# Replacements in a nanobody against a DUF1492 domain-containing protein

The nanobody covers a largely helical surface of a DUF1492 domain-containing protein, where hydrophobic side chains lie among glutamates and glutamines. All structures and outcomes here are computed, and none is measured.

Target sequence: MTTKEYLSQVYLLSVRVRTKQQQAAELRNNISGVSGIDYSGIKVQVTPTPKMQDSIDRLISLEELIAQEILELEQKKEKIVNQINRLRSPLHIQILKMRYIDFLGWEKIAKQTKYSTRQIYRLHQNAIREFQERNKI

Starting nanobody: QVQLVESGGGLVQAGGSLRLSCAASGFTGRILLMAWYRQAPGKEREWVAAIVTTSGDTKYADSVKGRFTISRDNAKNTVYLQMNSLKPEDTAVYYCYVYSEEKYWGQGTQVTVSA

Backbone model:
Amino acid sequence: MTTKEYLSQVYLLSVRVRTKQQQAAELRNNISGVSGIDYSGIKVQVTPTPKMQDSIDRLISLEELIAQEILELEQKKEKIVNQINRLRSPLHIQILKMRYIDFLGWEKIAKQTKYSTRQIYRLHQNAIREFQERNKI
Amino acid sequence: QVQLVESGGGLVQAGGSLRLSCAASGFTGRILLMAWYRQAPGKEREWVAAIVTTSGDTKYADSVKGRFTISRDNAKNTVYLQMNSLKPEDTAVYYCYVYSEEKYWGQGTQVTVSA
């Protein structure tokens, strides 16, 4: 696994979580649009049909996966942020956090740091090398 | 109307303890995850601890493991953070976080640990 691939794990997990959240939102809309049933278990006004119960069961399972994956994401983020914070260069720390923790594009990073895009590209390469040296990844 | 009410913050000397509470109310969806985050002056908000409400699984940031304990009371939809062996580095605004279909944040409670 390359260093860039390692640092990109936060983004990949965040996409996985967001995709499941979107799927859950679609399931909620379908359930609410058909019946008016409150699936939370705090209000039950109408007995669901078998097909609707299957959708509610799928939603509950998906929500539990989402909760577990949010936990995994926070753990990975904390580990990688701690590893980034080991760097000696404050600028390298800033660039890596903006790119790999905040998911900013290179143009936005350049704008916010007041460096050119070319300068940011070179700073990023140097930051990756420092990360590899400090963390042996 | 969703409300998250934090309490229990304050001033404490290093080595002391505090217990934070967050009462959650007004949720129409299932509460799936409850957590604490903190933000020190000039720093980004960081995760501290979390609990999955269905399984009871807990996780902690490395900086607080062994010192902090997250727990909850299902009957009251309240999450707690027991903070022991406090250090000046723990000084921050502590935010309650709830995931229920969307993310919800409390207004925060100040914790100050003096040397």
């Amino acid at each position: 696994m390359t260093t860039k691939e390692y640092l990109s794990q936060v983004y990949l997990l965040s996409v996985r979580v967001r995709t499941k959240q979107q799927q859950a939102a679609e399931l909620r809309n379908n359930i609410s649009g058909v019946s008016g049933i409150d699936y939370s278990g705090i209000k039950v006004q109408v007995t669901p049909t078998p097909k609707m119960q299957d959708s509610i069961d799928r939603l509950i399972s998906l929500e539990e996966l989402i909760a577990q994956e949010i936990l995994e994401l926070e753990q990975k983020k904390e580990k990688i942020v701690n590893q980034i914070n080991r760097l000696r260069s404050p600028l390298h720390i800033q660039i890596l956090k903006m790119r790999y923790i905040d998911f900013l594009g290179w143009e936005k990073i350049a704008k916010q740091t007041k460096y050119s895009t070319r300068q940011i590209y070179r700073l990023h390469q140097n930051a990756i090398r420092e990360f590899q040296e400090r963390n042996k990844i | 109307q969703v409300q998250l009410v934090e309490s229990g913050g304050g001033l404490v000397q290093a080595g002391g303890s505090l217990r934070l509470s967050c009462a959650a109310s007004g949720f129409t969806g299932r509460i799936l995850l409850m957590a604490w985050y903190r933000q020190a002056p000039g720093k980004e908000r960081e995760w501290v601890a979390a609990i999955v409400t269905t399984s009871g699984d807990t996780k902690y940031a490395d900086s607080v493991k062994g010192r902090f304990t997250i727990s909850r009371d299902n009957a009251k939809n309240t999450v707690y953070l027991q903070m022991n062996s406090l250090k000046p580095e723990d000084t921050a605004v502590y935010y309650c976080y709830v995931y229920s279909e969307e993310k919800y944040w409390g207004q925060g409670t100040q914790v100050t640990v003096s040397a």

Numbering is sequential along each chain and follows no antibody scheme. Initially, CDR1 reaches target Glu63, Glu64 and Ile70, CDR2 meets target Gln68, Leu71 and Gln75, and CDR3 lies against target Gln21, Arg28, Ile66 and Ile70. The framework extends the interface to target Glu74 and Glu78. Each mutant is built on the running best and compared with it.

## R30H+E101I

Scoring of R30H+E101I places it far below the starting design in predicted binding. Binder Arg30 forms salt bridges with target Glu63 and Glu64, as binder Glu101 does with target Arg28, whereas histidine and isoleucine only graze the surface. Lost charge pairing probably outweighs a new hydrogen bond from binder Thr54 to target Glu64, though neither replacement is isolated.

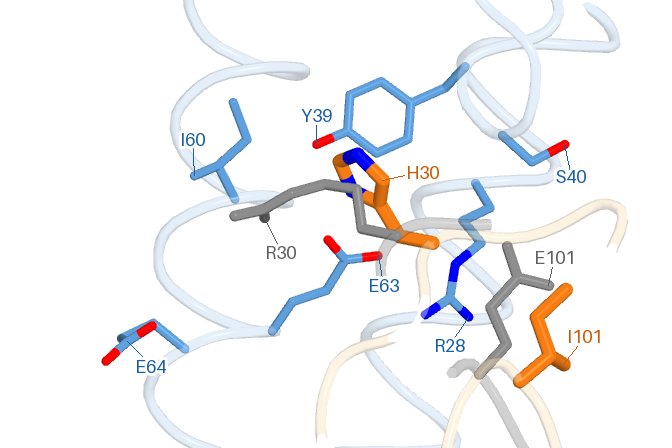
R30H+E101I near target Arg28, Glu63 and Glu64, with old side chains gray, new ones orange and target residues blue. Only one of the repeated predictions is pictured each time, with dashes for its possible hydrogen bonds; the text counts only contacts that most of the models share.

## G29H+T54G

Mutant G29H+T54G yields a predicted affinity gain and becomes the running best. Binder position 29 still brushes target Tyr39 and Ser40, now also Arg28, and binder position 54 stays marginal to target Glu64. Elsewhere, binder Leu33 gains packing against target Ala67, while binder Ala61 leaves target Glu78 and binder Glu101 loses its salt bridge. These shifts do not clearly explain the gain.

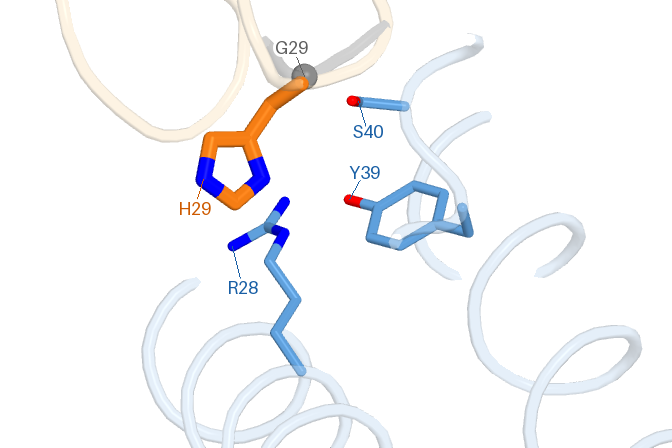
G29H near target Arg28, Tyr39 and Ser40.

## L32W+E101L

L32W+E101L appears to impair modelled binding severely. Binder Leu32 rests against target Glu63, and tryptophan spreads onto target Ile60 and Glu64 as well, while binder Leu101 retains the packing against target Arg28. Binder Arg30 loses its bridge to target Glu63, and binder Tyr99 switches its hydrogen bond from target Gln21 to Glu63. The bulky indole may disturb its neighbours, but E101L could contribute.

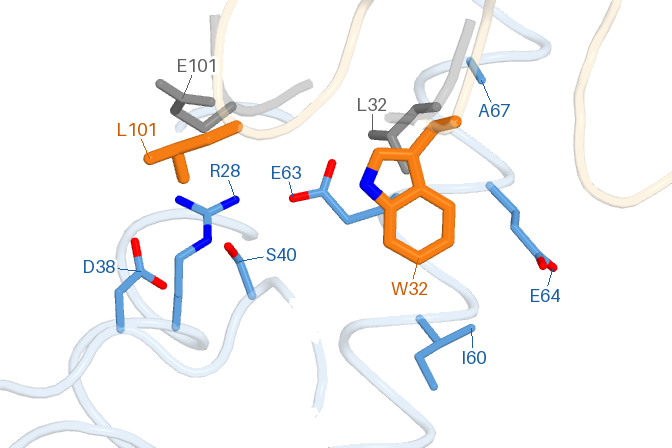
L32W+E101L near target Arg28, Ile60, Glu63 and Glu64.

## R30K+K59V

Were the binder to take on R30K+K59V, the expected result would be a large loss of binding. Beforehand, binder Arg30 pairs with target Glu63, and binder Lys59 lies along target Leu71 and Gln75. The mutant cannot be placed reliably on the target, so contacts cannot reveal the cause.

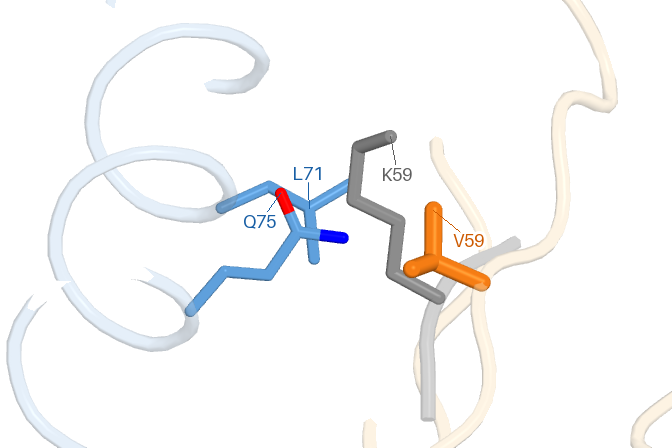
K59V near target Leu71 and Gln75.

## L33Q

L33Q ranks about level with the running best in predicted binding and is not kept. Binder Leu33 sits against target Ala67, Ile70 and Leu71, a hydrophobic patch that polar glutamine only skims. Binder Tyr37 also loses packing against target Glu74, but binder Trp47 and Ala61 settle onto target Glu78, perhaps compensating.

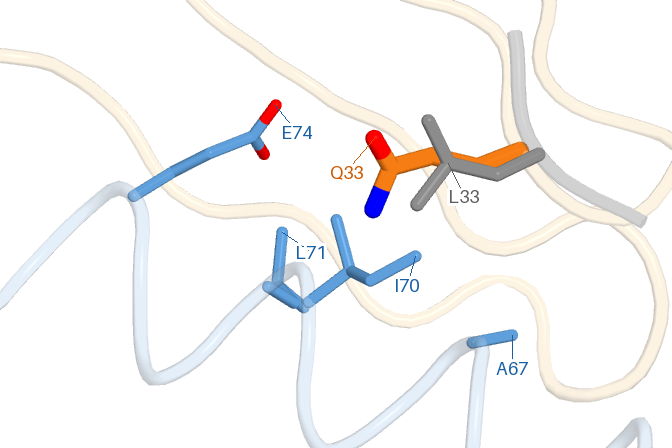
L33Q near target Ala67, Ile70, Leu71 and Glu74.

## L33E+S55M

Mutant L33E+S55M gives a large predicted affinity loss. The pose changes: binder Glu33 hydrogen-bonds to target Ser89 and the Leu91 backbone, and binder position 55 trades a hydrogen bond with target Gln68 for packing against Gln94. A carboxylate plausibly suits the original hydrophobic patch poorly, although S55M may share responsibility.

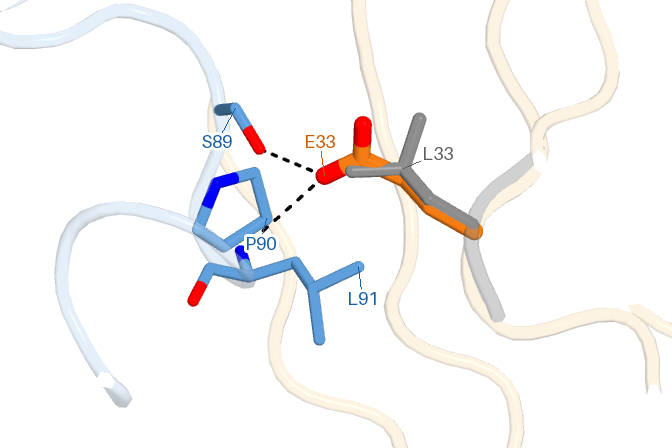
L33E near target Ser89, Pro90 and Leu91, with the old binder laid onto the new pose.

## T58S+E102G

T58S+E102G appears to improve modelled binding, and both replacements are carried forward. Neither original binder residue contacts the target steadily; afterwards, Ser58 just reaches target Leu71, and binder Gly102 remains unengaged. Contacts do not explain the gain, although shedding negative charge near an acidic surface might help.

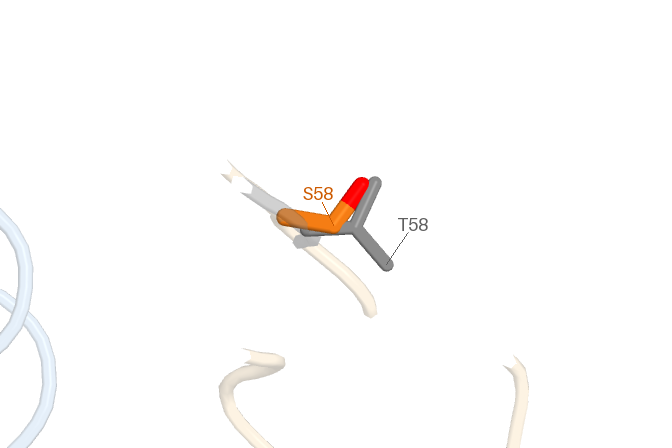
T58S, with no target residue close enough to be drawn.

## Y99D

With Y99D, the expected result is a large loss of binding. Binder Tyr99 hydrogen-bonds to target Gln21 and nestles against Gln21, Ile66 and Ile70. Aspartate instead pairs with target Arg122 in a different pose. A short, charged side chain probably cannot substitute for the ring against these isoleucines.

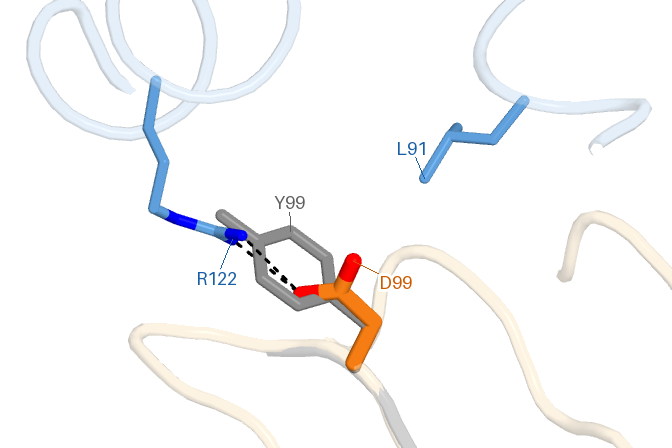
Y99D near target Leu91 and Arg122, with the old binder laid onto the new pose.

## L32R

Scoring of L32R puts its predicted binding far below the running best. Arginine retains leucine's packing against target Glu63 and adds a salt bridge to it. However, binder Arg30 loses its own bridge to that glutamate, and binder Tyr99 loses its hydrogen bond to target Gln21. The new charge seems to compete for an occupied partner.

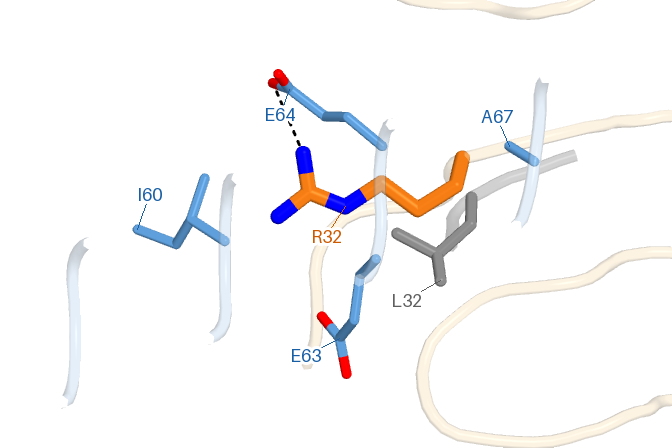
L32R near target Ile60, Glu63, Glu64 and Ala67.

## R30G

Mutant R30G shows a predicted affinity loss. Binder Arg30 bridges to target Glu63 and Glu64, whereas glycine makes no lasting contact. This isolated replacement suggests that a positive charge is useful beside these glutamates.

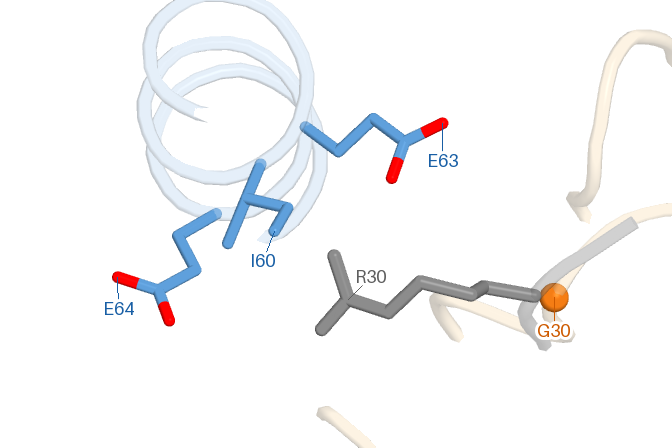
R30G near target Ile60, Glu63 and Glu64.

## L33Y

L33Y appears to strengthen computed binding and joins the running best. Tyrosine, like leucine, lies against target Ile70 and Leu71, while binder Tyr37 loses packing against target Glu74. The broader ring may cover the hydrophobic patch more fully, although its partners are unchanged.

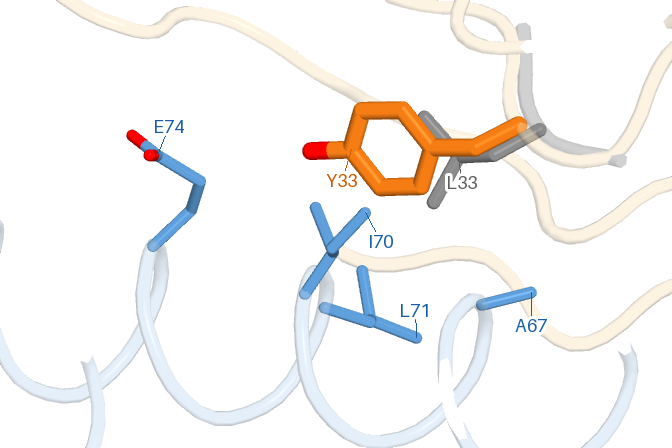
L33Y near target Ala67, Ile70, Leu71 and Glu74.

## R30K

Were the binder to adopt R30K, predicted binding would hardly change, so arginine stays. Lysine preserves the salt bridge to target Glu63, suggesting that either positive side chain serves. The earlier R30K+K59V loss may therefore reflect K59V or the combination, though the background differs.

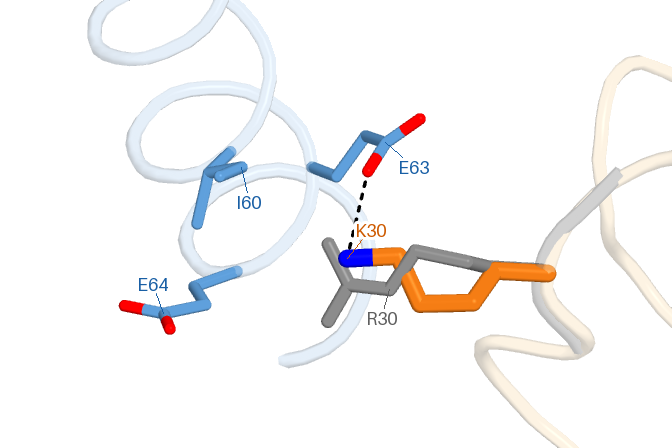
R30K near target Ile60, Glu63 and Glu64.

## K59S

K59S stands roughly level with the running best in predicted binding and is not retained. Serine keeps lysine's packing against target Leu71 and Gln75 and adds a hydrogen bond to Gln75. Positive charge therefore seems dispensable at this CDR2 position.

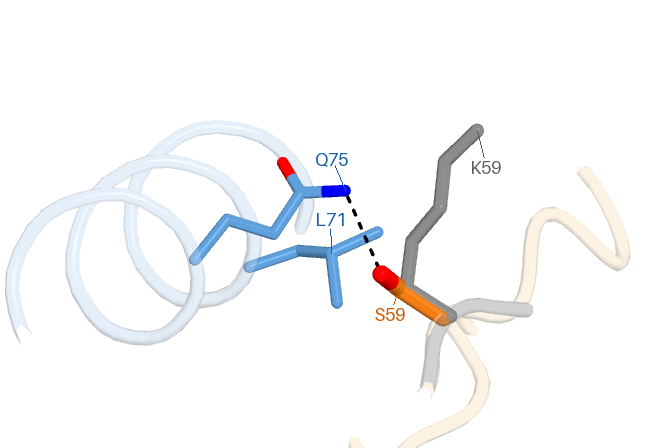
K59S near target Leu71 and Gln75.

## A50V+Y99L

Mutant A50V+Y99L brings a large predicted affinity loss, and no dependable pose emerges. Binder Ala50 originally only grazes target Leu71, whereas binder Tyr99 engages target Gln21, Ile66 and Ile70. Leucine lacks both ring and hydroxyl, a plausible cause, but crowding by valine cannot be excluded.

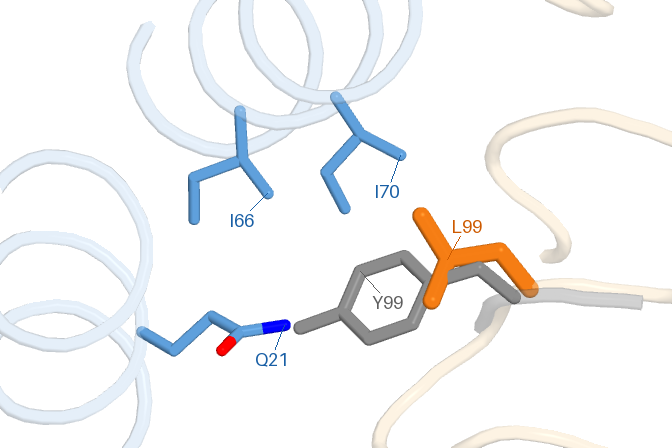
Y99L near target Gln21, Ile66 and Ile70.

## R30S+Y99R

R30S+Y99R appears to weaken modelled binding greatly. Binder Ser30 lacks the bridge to target Glu63. Binder Arg99 keeps contact with target Ile70 and pairs with Glu74, but gives up Gln21 and Ile66. Framework contacts with target Glu74 and Glu78 also lapse, so the new salt bridge seems insufficient to offset the combined losses.

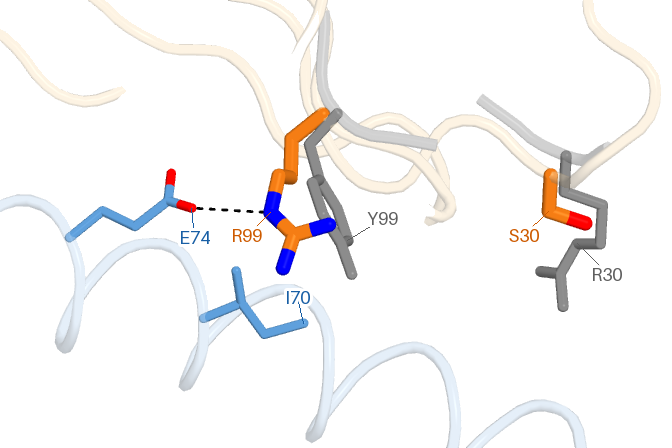
R30S+Y99R with target Ile70 and Glu74, the old binder laid onto the new pose.

## D57N+E101V

With D57N+E101V, essentially no change in binding is expected, and the running best stands. Binder Asn57 keeps the hydrogen bond to target Gln68 but not the packing against Leu71, and binder Val101 still rests on target Arg28. Binder Lys59 gains a hydrogen bond to target Gln75, while binder Asp62 loses its backbone bond to target Glu78. Neither replaced charge seems essential.

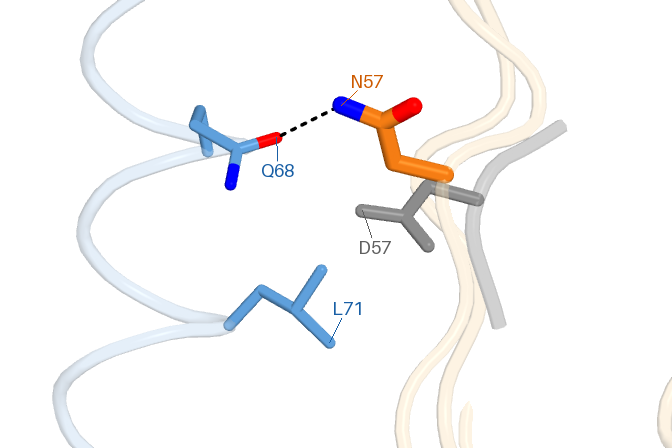
D57N near target Gln68 and Leu71.

## D57Y

Scoring of D57Y places it far below the running best in predicted binding. Tyrosine keeps aspartate's packing against target Leu71 but loses the hydrogen bond to Gln68, while binder Tyr37 regains packing against target Glu74. Taken with the asparagine mutant, this suggests that the site prefers a compact hydrogen-bonding side chain.

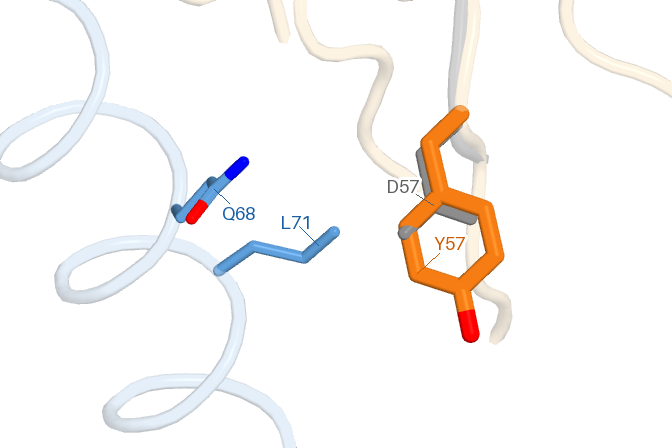
D57Y near target Gln68 and Leu71.

## G29H+L33Y+T54G+T58S+E102G

The overall best design combines these replacements and ranks far above the start in predicted binding, with a confidently modelled interface.

Final nanobody: QVQLVESGGGLVQAGGSLRLSCAASGFTHRILYMAWYRQAPGKEREWVAAIVTGSGDSKYADSVKGRFTISRDNAKNTVYLQMNSLKPEDTAVYYCYVYSEGKYWGQGTQVTVSA

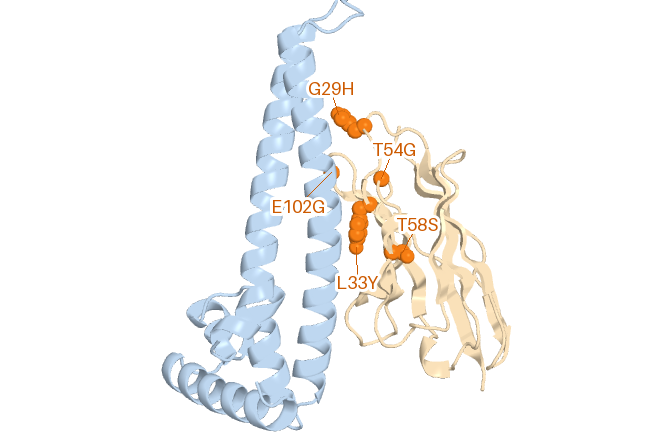
The final complex, with the target pale blue, the binder pale orange and side chains that differ from the start as orange spheres.

## What the target wants from a binder

The predictions favor tyrosines over the target's hydrophobic patch: binder Tyr33 on target Ile70 and Leu71, and binder Tyr99 on target Ile66 and Ile70 with a hydrogen bond to Gln21. Around them, they favor arginine or lysine at binder position 30 for target Glu63, leucine at binder position 32, and aspartate or asparagine at binder position 57 for target Gln68. Binder position 59 tolerates serine, and position 101 tolerates valine alongside D57N.

Binder Tyr37, Trp47, Val52 and Ser55 also line the interface, but none is varied alone. G29H+T54G and T58S+E102G are favored as pairs, for reasons the contacts leave open.

The predictions argue against removing the positive charge at binder position 30, placing a competing arginine at 32 or putting a bulky ring at 57. Every mutant lacking binder Tyr99 fares far worse, as do the pairs containing L32W, L33E or K59V. A new salt bridge brings no predicted benefit here when established contacts are lost with it.